User: The target is an RteC family protein from Bacteroidales.

Target sequence: MNLRIQYPEQFQKHKKTRPFSTFYLTDKTTLINIMELVSGLFLSKRIIYKNGTPVPLSVITKSFEELFNIKLGDCYKKHESVISRKPIKLTEFLDELRKFIIEERENKGYR

Starting binder sequence: QSSDSDSEALDIAMELLDVAQEYGNAEPSEYEELEERIQSLFNELEEKIQGASESATLVALAIAGAAYTIIVAKEVEEAQ

The predicted pose of the binder on its target:
Amino acid sequence: MNLRIQYPEQFQKHKKTRPFSTFYLTDKTTLINIMELVSGLFLSKRIIYKNGTPVPLSVITKSFEELFNIKLGDCYKKHESVISRKPIKLTEFLDELRKFIIEERENKGYR
Amino acid sequence: QSSDSDSEALDIAMELLDVAQEYGNAEPSEYEELEERIQSLFNELEEKIQGASESATLVALAIAGAAYTIIVAKEVEEAQ
Repeated sequence: MNLRIQYPEQFQKHKKTRPFSTFYLTDKTTLINIMELVSGLFLSKRIIYKNGTPVPLSVITKSFEELFNIKLGDCYKKHESVISRKPIKLTEFLDELRKFIIEERENKGYR
Repeated sequence: QSSDSDSEALDIAMELLDVAQEYGNAEPSEYEELEERIQSLFNELEEKIQGASESATLVALAIAGAAYTIIVAKEVEEAQ
């Protein structure tokens, strides 16, 4: 009869929240630094949909834009900008993050 | 900045990644609980990075970006 009407909220789409938080980058962190990180995640193919298909560059880029309140622009053009850098610059930010993890391990006394 | 704050920020970011992966595999009946957990972890992360070193903050936020990507990917997948 009218049972479906009794609880209409049962048929509402789950409300999607905005970014659960918003963070900001320091003046030292450039947009190419963030795009380097995004490019690395994309190329790793480790972020996947449930069906196993790799999450595309555009989705990863949009996620970082939302979380860090930044605009990266054309993600394919920016990805090309990352991979075309001189060898010394190619993974500069990722190497820095690697160094920071190693330093934290040492500060905590692991070997 | 203390090494305790650095460690806590990194631990929270790692937990956020774990919960994001759980959310990616979750059924709709689990969404509200997991989203509350995710929100709590983001709130804790925002608090703990206030006292963390710049280097620990950058690593924690990079991990949070990966976690957030999993969450967004889930929403995009379901919209299809």

Reply: Every structure and outcome here is a computed prediction, and none comes from measurement.

User: After N25Y/E75D/E77Y, how well does this binder bind?

Reply: Probably better than before. In the binder's first helix, N25 only grazes target K50, whereas Y25 rests against it. In the third helix, E77 touches target Y49 and hydrogen-bonds to the K50 backbone, while Y77 lies against Y49, K50 and N51. Shortening binder E75 gives up contact with target K16. The broad tyrosine rings plausibly cover this loop better, though no substitution is tested alone. All three enter the baseline, the best design so far, on which each new variant is built.

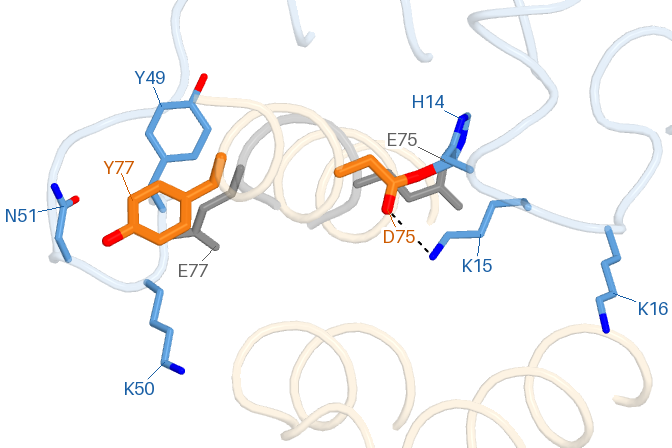
Binder E77Y and E75D near target K16, Y49, K50 and N51, with old side chains gray, new ones orange and target residues blue. Each close-up shows one of several predicted models, with close polar atoms joined by dashes; a bond that most other predictions lack is treated as absent in the text.

User: Would E27T/L61I/D75N likely compromise the binder's hold on the target?

Reply: Yes, probably severely, so the baseline stays. Binder E27, in a loop, forms a salt bridge with target K50, and L61 nestles against target F23 and F68. Threonine lacks the charge and isoleucine branches differently, but the variant cannot be placed reliably on the target, so its contacts and the cause are unknown.

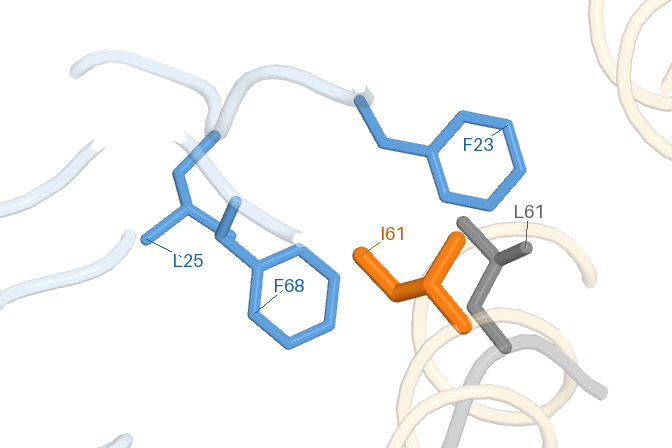
Binder L61I with target F23, L25 and F68.

User: Is it correct to say that Y23F/Q39Y outperforms the baseline in binding?

Reply: No, it is predicted to underperform and is dropped. Neither binder position holds a lasting contact in this baseline. Position 23 still makes none, while Y39, in the second helix, reaches target P19. Elsewhere, some contacts form and others vanish, including binder Y25 against target K50. No clear cause emerges.

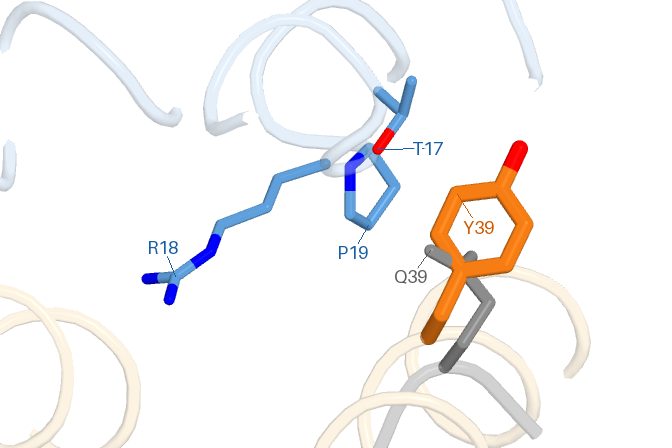
Binder Q39Y with target T17, R18 and P19.

User: Is I70M/V72N/D75S a weaker or stronger partner for the target?

Reply: Weaker, the prediction suggests, so it is set aside. Binder position 70 only brushes target I47 either way, and position 75 stays unengaged. Binder V72 sits against target S63, while N72 hydrogen-bonds to S63 and E66. Those bonds may not repay the cost of stripping water from an amide.

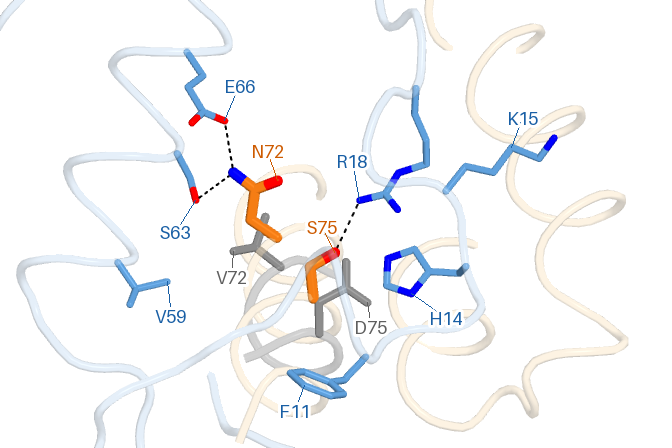
Binder V72N and D75S with target R18, V59, S63 and E66.

User: How well does the binder bind after V59Y/V72I?

Reply: Probably far less well, and neither is kept. Binder V59 fits against F100 and I101 on a target helix, but Y59 retains only I101. Binder I72 keeps target S63 and adds R18, while binder L10 loses target E104 and Y77 loses target K50. The tyrosine may be too large for its site.

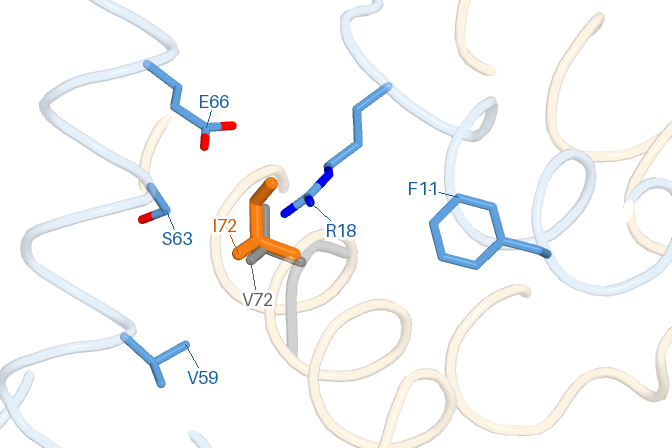
Binder V72I with target R18, S63 and E66.

User: Would L10F/L61F/Y68K likely loosen the binder's grip?

Reply: Yes, a large loss is predicted, so the baseline stands. Binder F10 loses the leucine's contact with target E104, while F61 still meets target F23 and F68. Binder Y68 spans target P19, S63, E66 and L67, hydrogen-bonding to E66. K68 gains a salt bridge to E66, but loses P19 and brings positive charge near target R18. That seems a poor exchange for a broad ring, though the other substitutions may contribute.

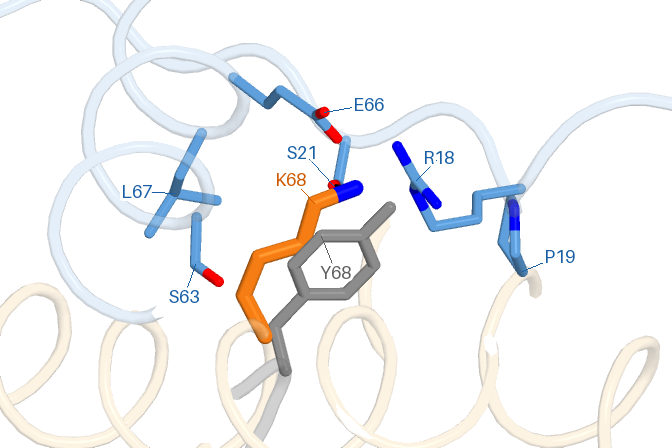
Binder Y68K with target R18, P19, S63, E66 and L67.

User: Is it fair to say that D6N/L58Q binds better than the baseline?

Reply: Yes, it is predicted to bind far better, and it becomes the new baseline. Binder D6, in the first helix, puts negative charge beside target E104. Neutral N6 instead leans against E104 and hydrogen-bonds to it, plausibly turning repulsion into attraction. Binder L58 skims target T29, L97 and F100, and Q58 also brushes T26 and F93. Elsewhere, target R18 gains a hydrogen bond from binder Y23 and a salt bridge from E35, while binder S7 loses its bond to target K108. The two substitutions' shares cannot be separated.

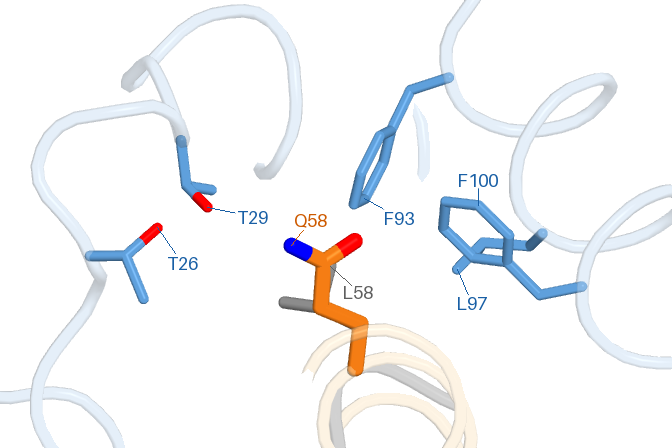
Binder L58Q with target T26, T29, F93, L97 and F100.

User: Does E35T/A66Y make a weaker or stronger partner?

Reply: Weaker, by prediction, so it is not adopted. Binder E35, in the second helix, touches target H14 and F20 and pairs with R18. Short, uncharged T35 keeps only F20. Binder Y66 adds target I47 to the alanine's contact with L41, but that apparently fails to compensate. Binder Y23 also lets go of target R18.

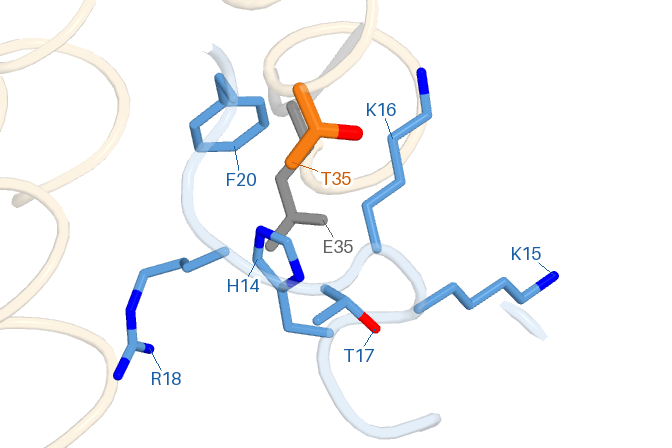
Binder E35T with target H14, R18 and F20.

User: After N6D/E27D, how well does this binder bind?

Reply: Probably much less well, leaving the baseline unchanged. Binder D6 gives up the asparagine's hydrogen bond and scarcely reaches target E104. Binder D27 keeps the glutamate's charge but loses the salt bridge to target K50, presumably because it is shorter. Binder Y23 and E35 also release target R18. The result fits a preference for a neutral position 6, without isolating it.

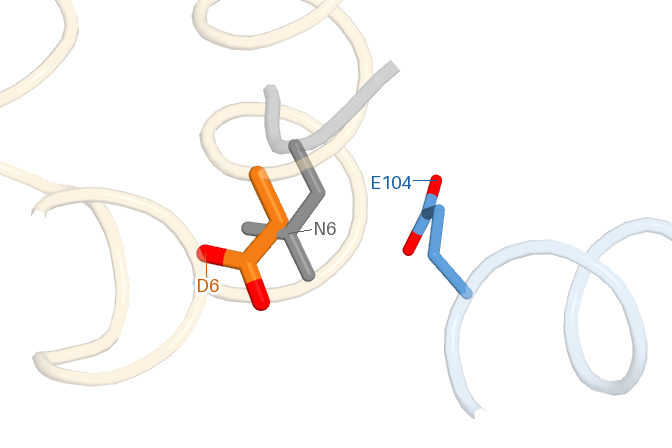
Binder N6D with target E104.

User: Would E54L/D75M likely compromise the hold on the target?

Reply: Yes, probably greatly, and both are discarded. In the current baseline, binder E54 forms a salt bridge with target K28, and D75 now pairs with target K16 and R18. L54 merely grazes target T26, M75 settles against target F20, and the binder sits differently overall. Hydrophobic side chains seem poor replacements for acids facing these positive residues.

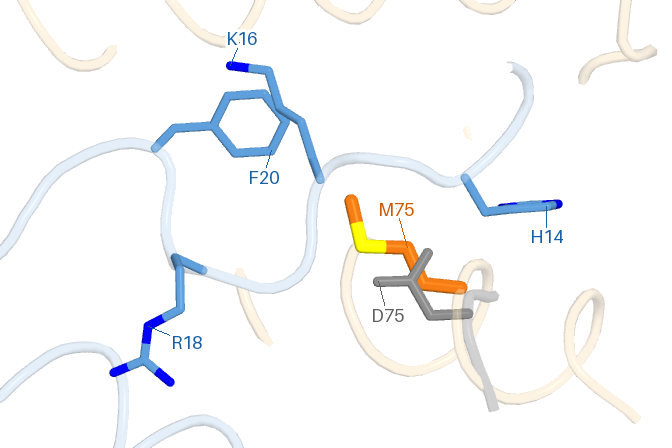
Binder D75M with target K16, R18 and F20.

User: Is it correct that S55W/D75W/Y77M outperforms the baseline?

Reply: No, its predicted binding is far weaker, so it goes no further. Binder W55 adds target E104 to the serine's contact with F100, but binder N6 loses E104, perhaps displaced by the large ring. Binder W75 trades its salt bridges for contact with target K16 and F20. Binder M77 keeps target Y49 but loses K50 and N51.

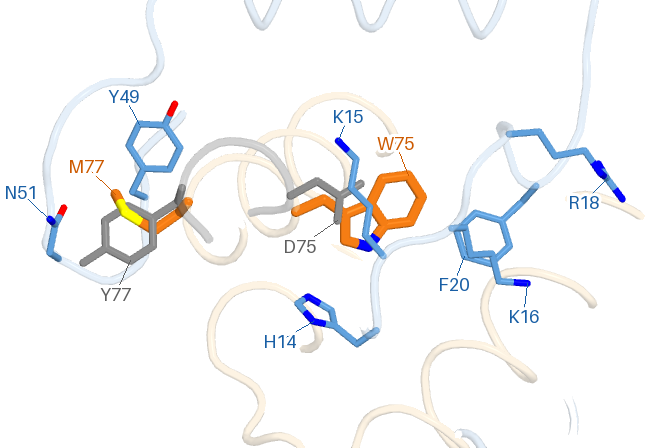
Binder D75W and Y77M with target K16, R18, F20, Y49 and N51.

User: Is L61V/A64V a weaker or stronger partner?

Reply: Much weaker, it appears from the model, and the baseline remains. Binder V61 keeps target F68 but no longer reaches F23. Binder V64 presses on target L67, which alanine only brushes, and binder Y23 and E35 lose target R18. Variants with isoleucine, phenylalanine or valine at binder position 61 all fare badly, suggesting that leucine's shape matters, though each carries other changes.

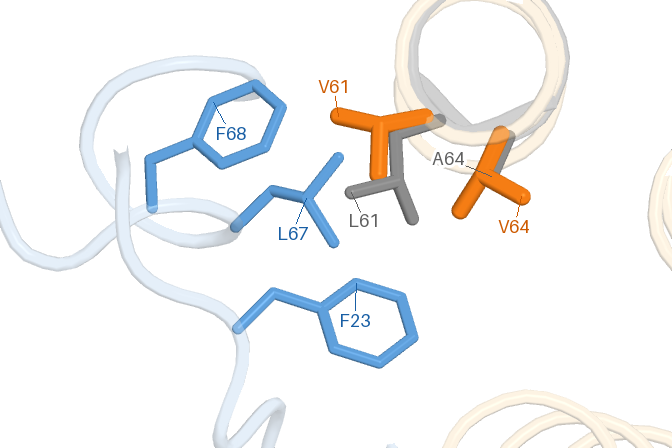
Binder L61V and A64V with target F23, L67 and F68.

User: How does binding look after Y23F/E54P/D75K?

Reply: Probably far poorer, so none is retained. All three binder positions lose their contacts. Position 23 lacks the hydroxyl that bonds to target R18, P54 cannot pair with target K28, and K75 reverses the charge that suits target K16 and R18. Binder E35 and I71 also lose R18, so the polar network around that arginine seems to unravel.

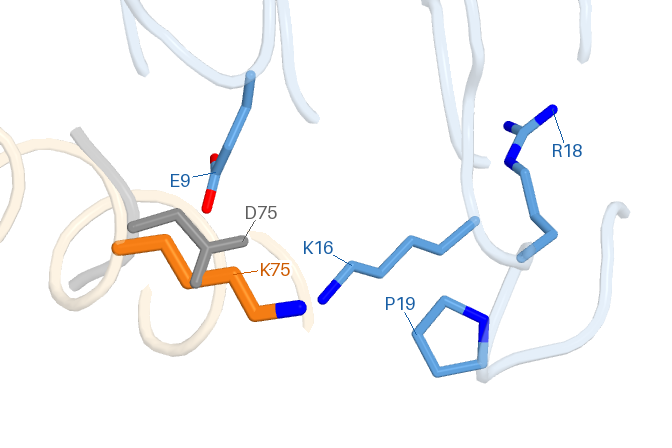
Binder D75K with target K16, R18 and P19.

User: Would T69I/Y77E likely weaken the binder's hold?

Reply: Yes, probably drastically, and the baseline is kept. Binder T69 tucks against target I47 and I60 while hydrogen-bonding to S63, a bond isoleucine cannot make. Y77E removes the ring covering target Y49, K50 and N51. No dependable arrangement of the complex emerges, so these explanations remain tentative.

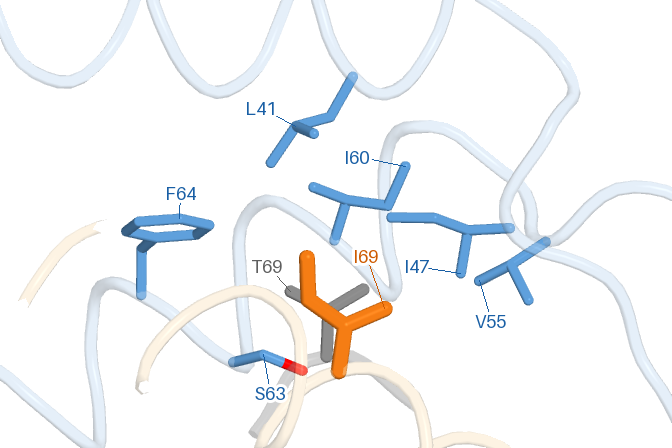
Binder T69I with target I47, I60 and S63.

User: Is it accurate to say that Q39W/Y77T beats the baseline at binding?

Reply: No, it is predicted to fall far short and is dropped. In this baseline, binder Q39 touches target F20 and hydrogen-bonds to its backbone. W39 lies against target P19 and F20 but loses that bond. Binder T77 retains only a glancing contact with target Y49, and binder N6 and Y23 lose their hydrogen bonds. The added aromatic surface apparently cannot offset these losses.

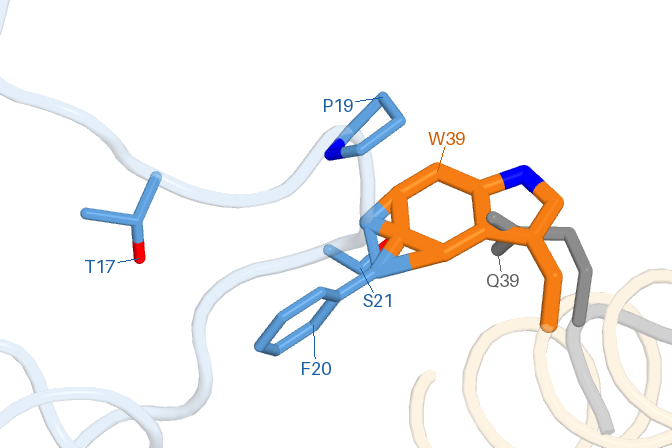
Binder Q39W with target P19, F20 and S21.

User: Does I49G/A64P give a weaker or stronger partner?

Reply: Much weaker, the prediction indicates, so neither is kept. Binder I49, in the second helix, rests on target F23, and glycine removes that contact. Binder A64 grazes target L67, whereas P64 meets F23, which binder L61 loses. Glycine and proline both tend to destabilize helices, so the binder's fold may suffer too.

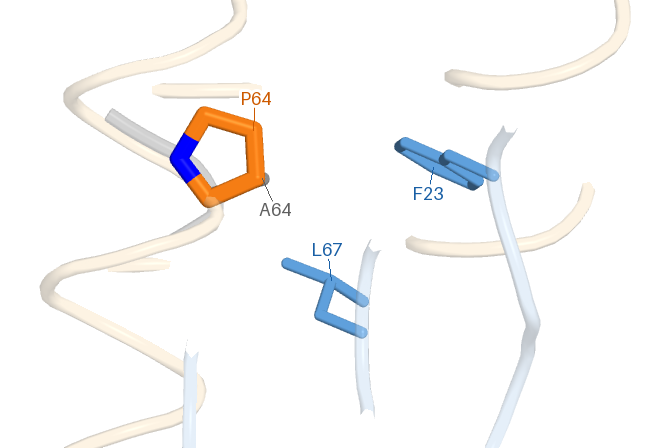
Binder A64P with target F23 and L67.

User: Which design is best overall?

Reply: The one carrying D6N/N25Y/L58Q/E75D/E77Y. It is predicted to bind far better than the starting design, with a confidently modelled interface.

Final binder sequence: QSSDSNSEALDIAMELLDVAQEYGYAEPSEYEELEERIQSLFNELEEKIQGASESATQVALAIAGAAYTIIVAKDVYEAQ

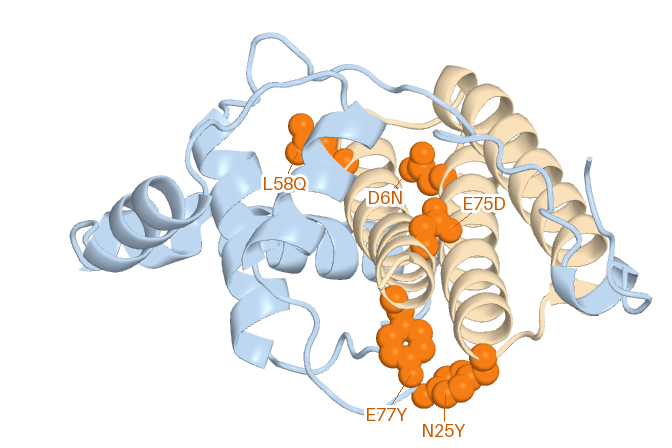
The final complex, with the target pale blue, the binder pale orange and side chains that differ from the start as orange spheres.

User: What does this target want from a binder?

Reply: The predictions favor a closely fitted hydrophobic center, although substitutions come in groups and individual roles are inferred. Binder F42, L45, I49 and L61 gather around target F23, binder I38, F42 and I71 meet target F20, and compact binder V59 suits target F100 and I101. Binder Y68 and T69 combine nonpolar contact with hydrogen bonds to target E66 and S63, respectively. Tyrosines at binder positions 25 and 77 cover the target's K50 loop.

Around that center, they favor matched polar groups: binder E27 for target K50, E54 for K28, E35 and Y23 for R18, and D75 for K16 and R18. Binder Q39 bonds to the target's F20 backbone, and neutral binder N6 suits target E104. Binder Q58 accompanies N6, but its own role is unclear.

The predictions disfavor like charges near target E104 or R18, removing the paired acids, reshaping binder L61, bulky rings at binder positions 39, 55 and 59, and glycine or proline in the contacting helices. Extra contact at one position often comes with losses elsewhere, so each substitution is best judged across the whole interface.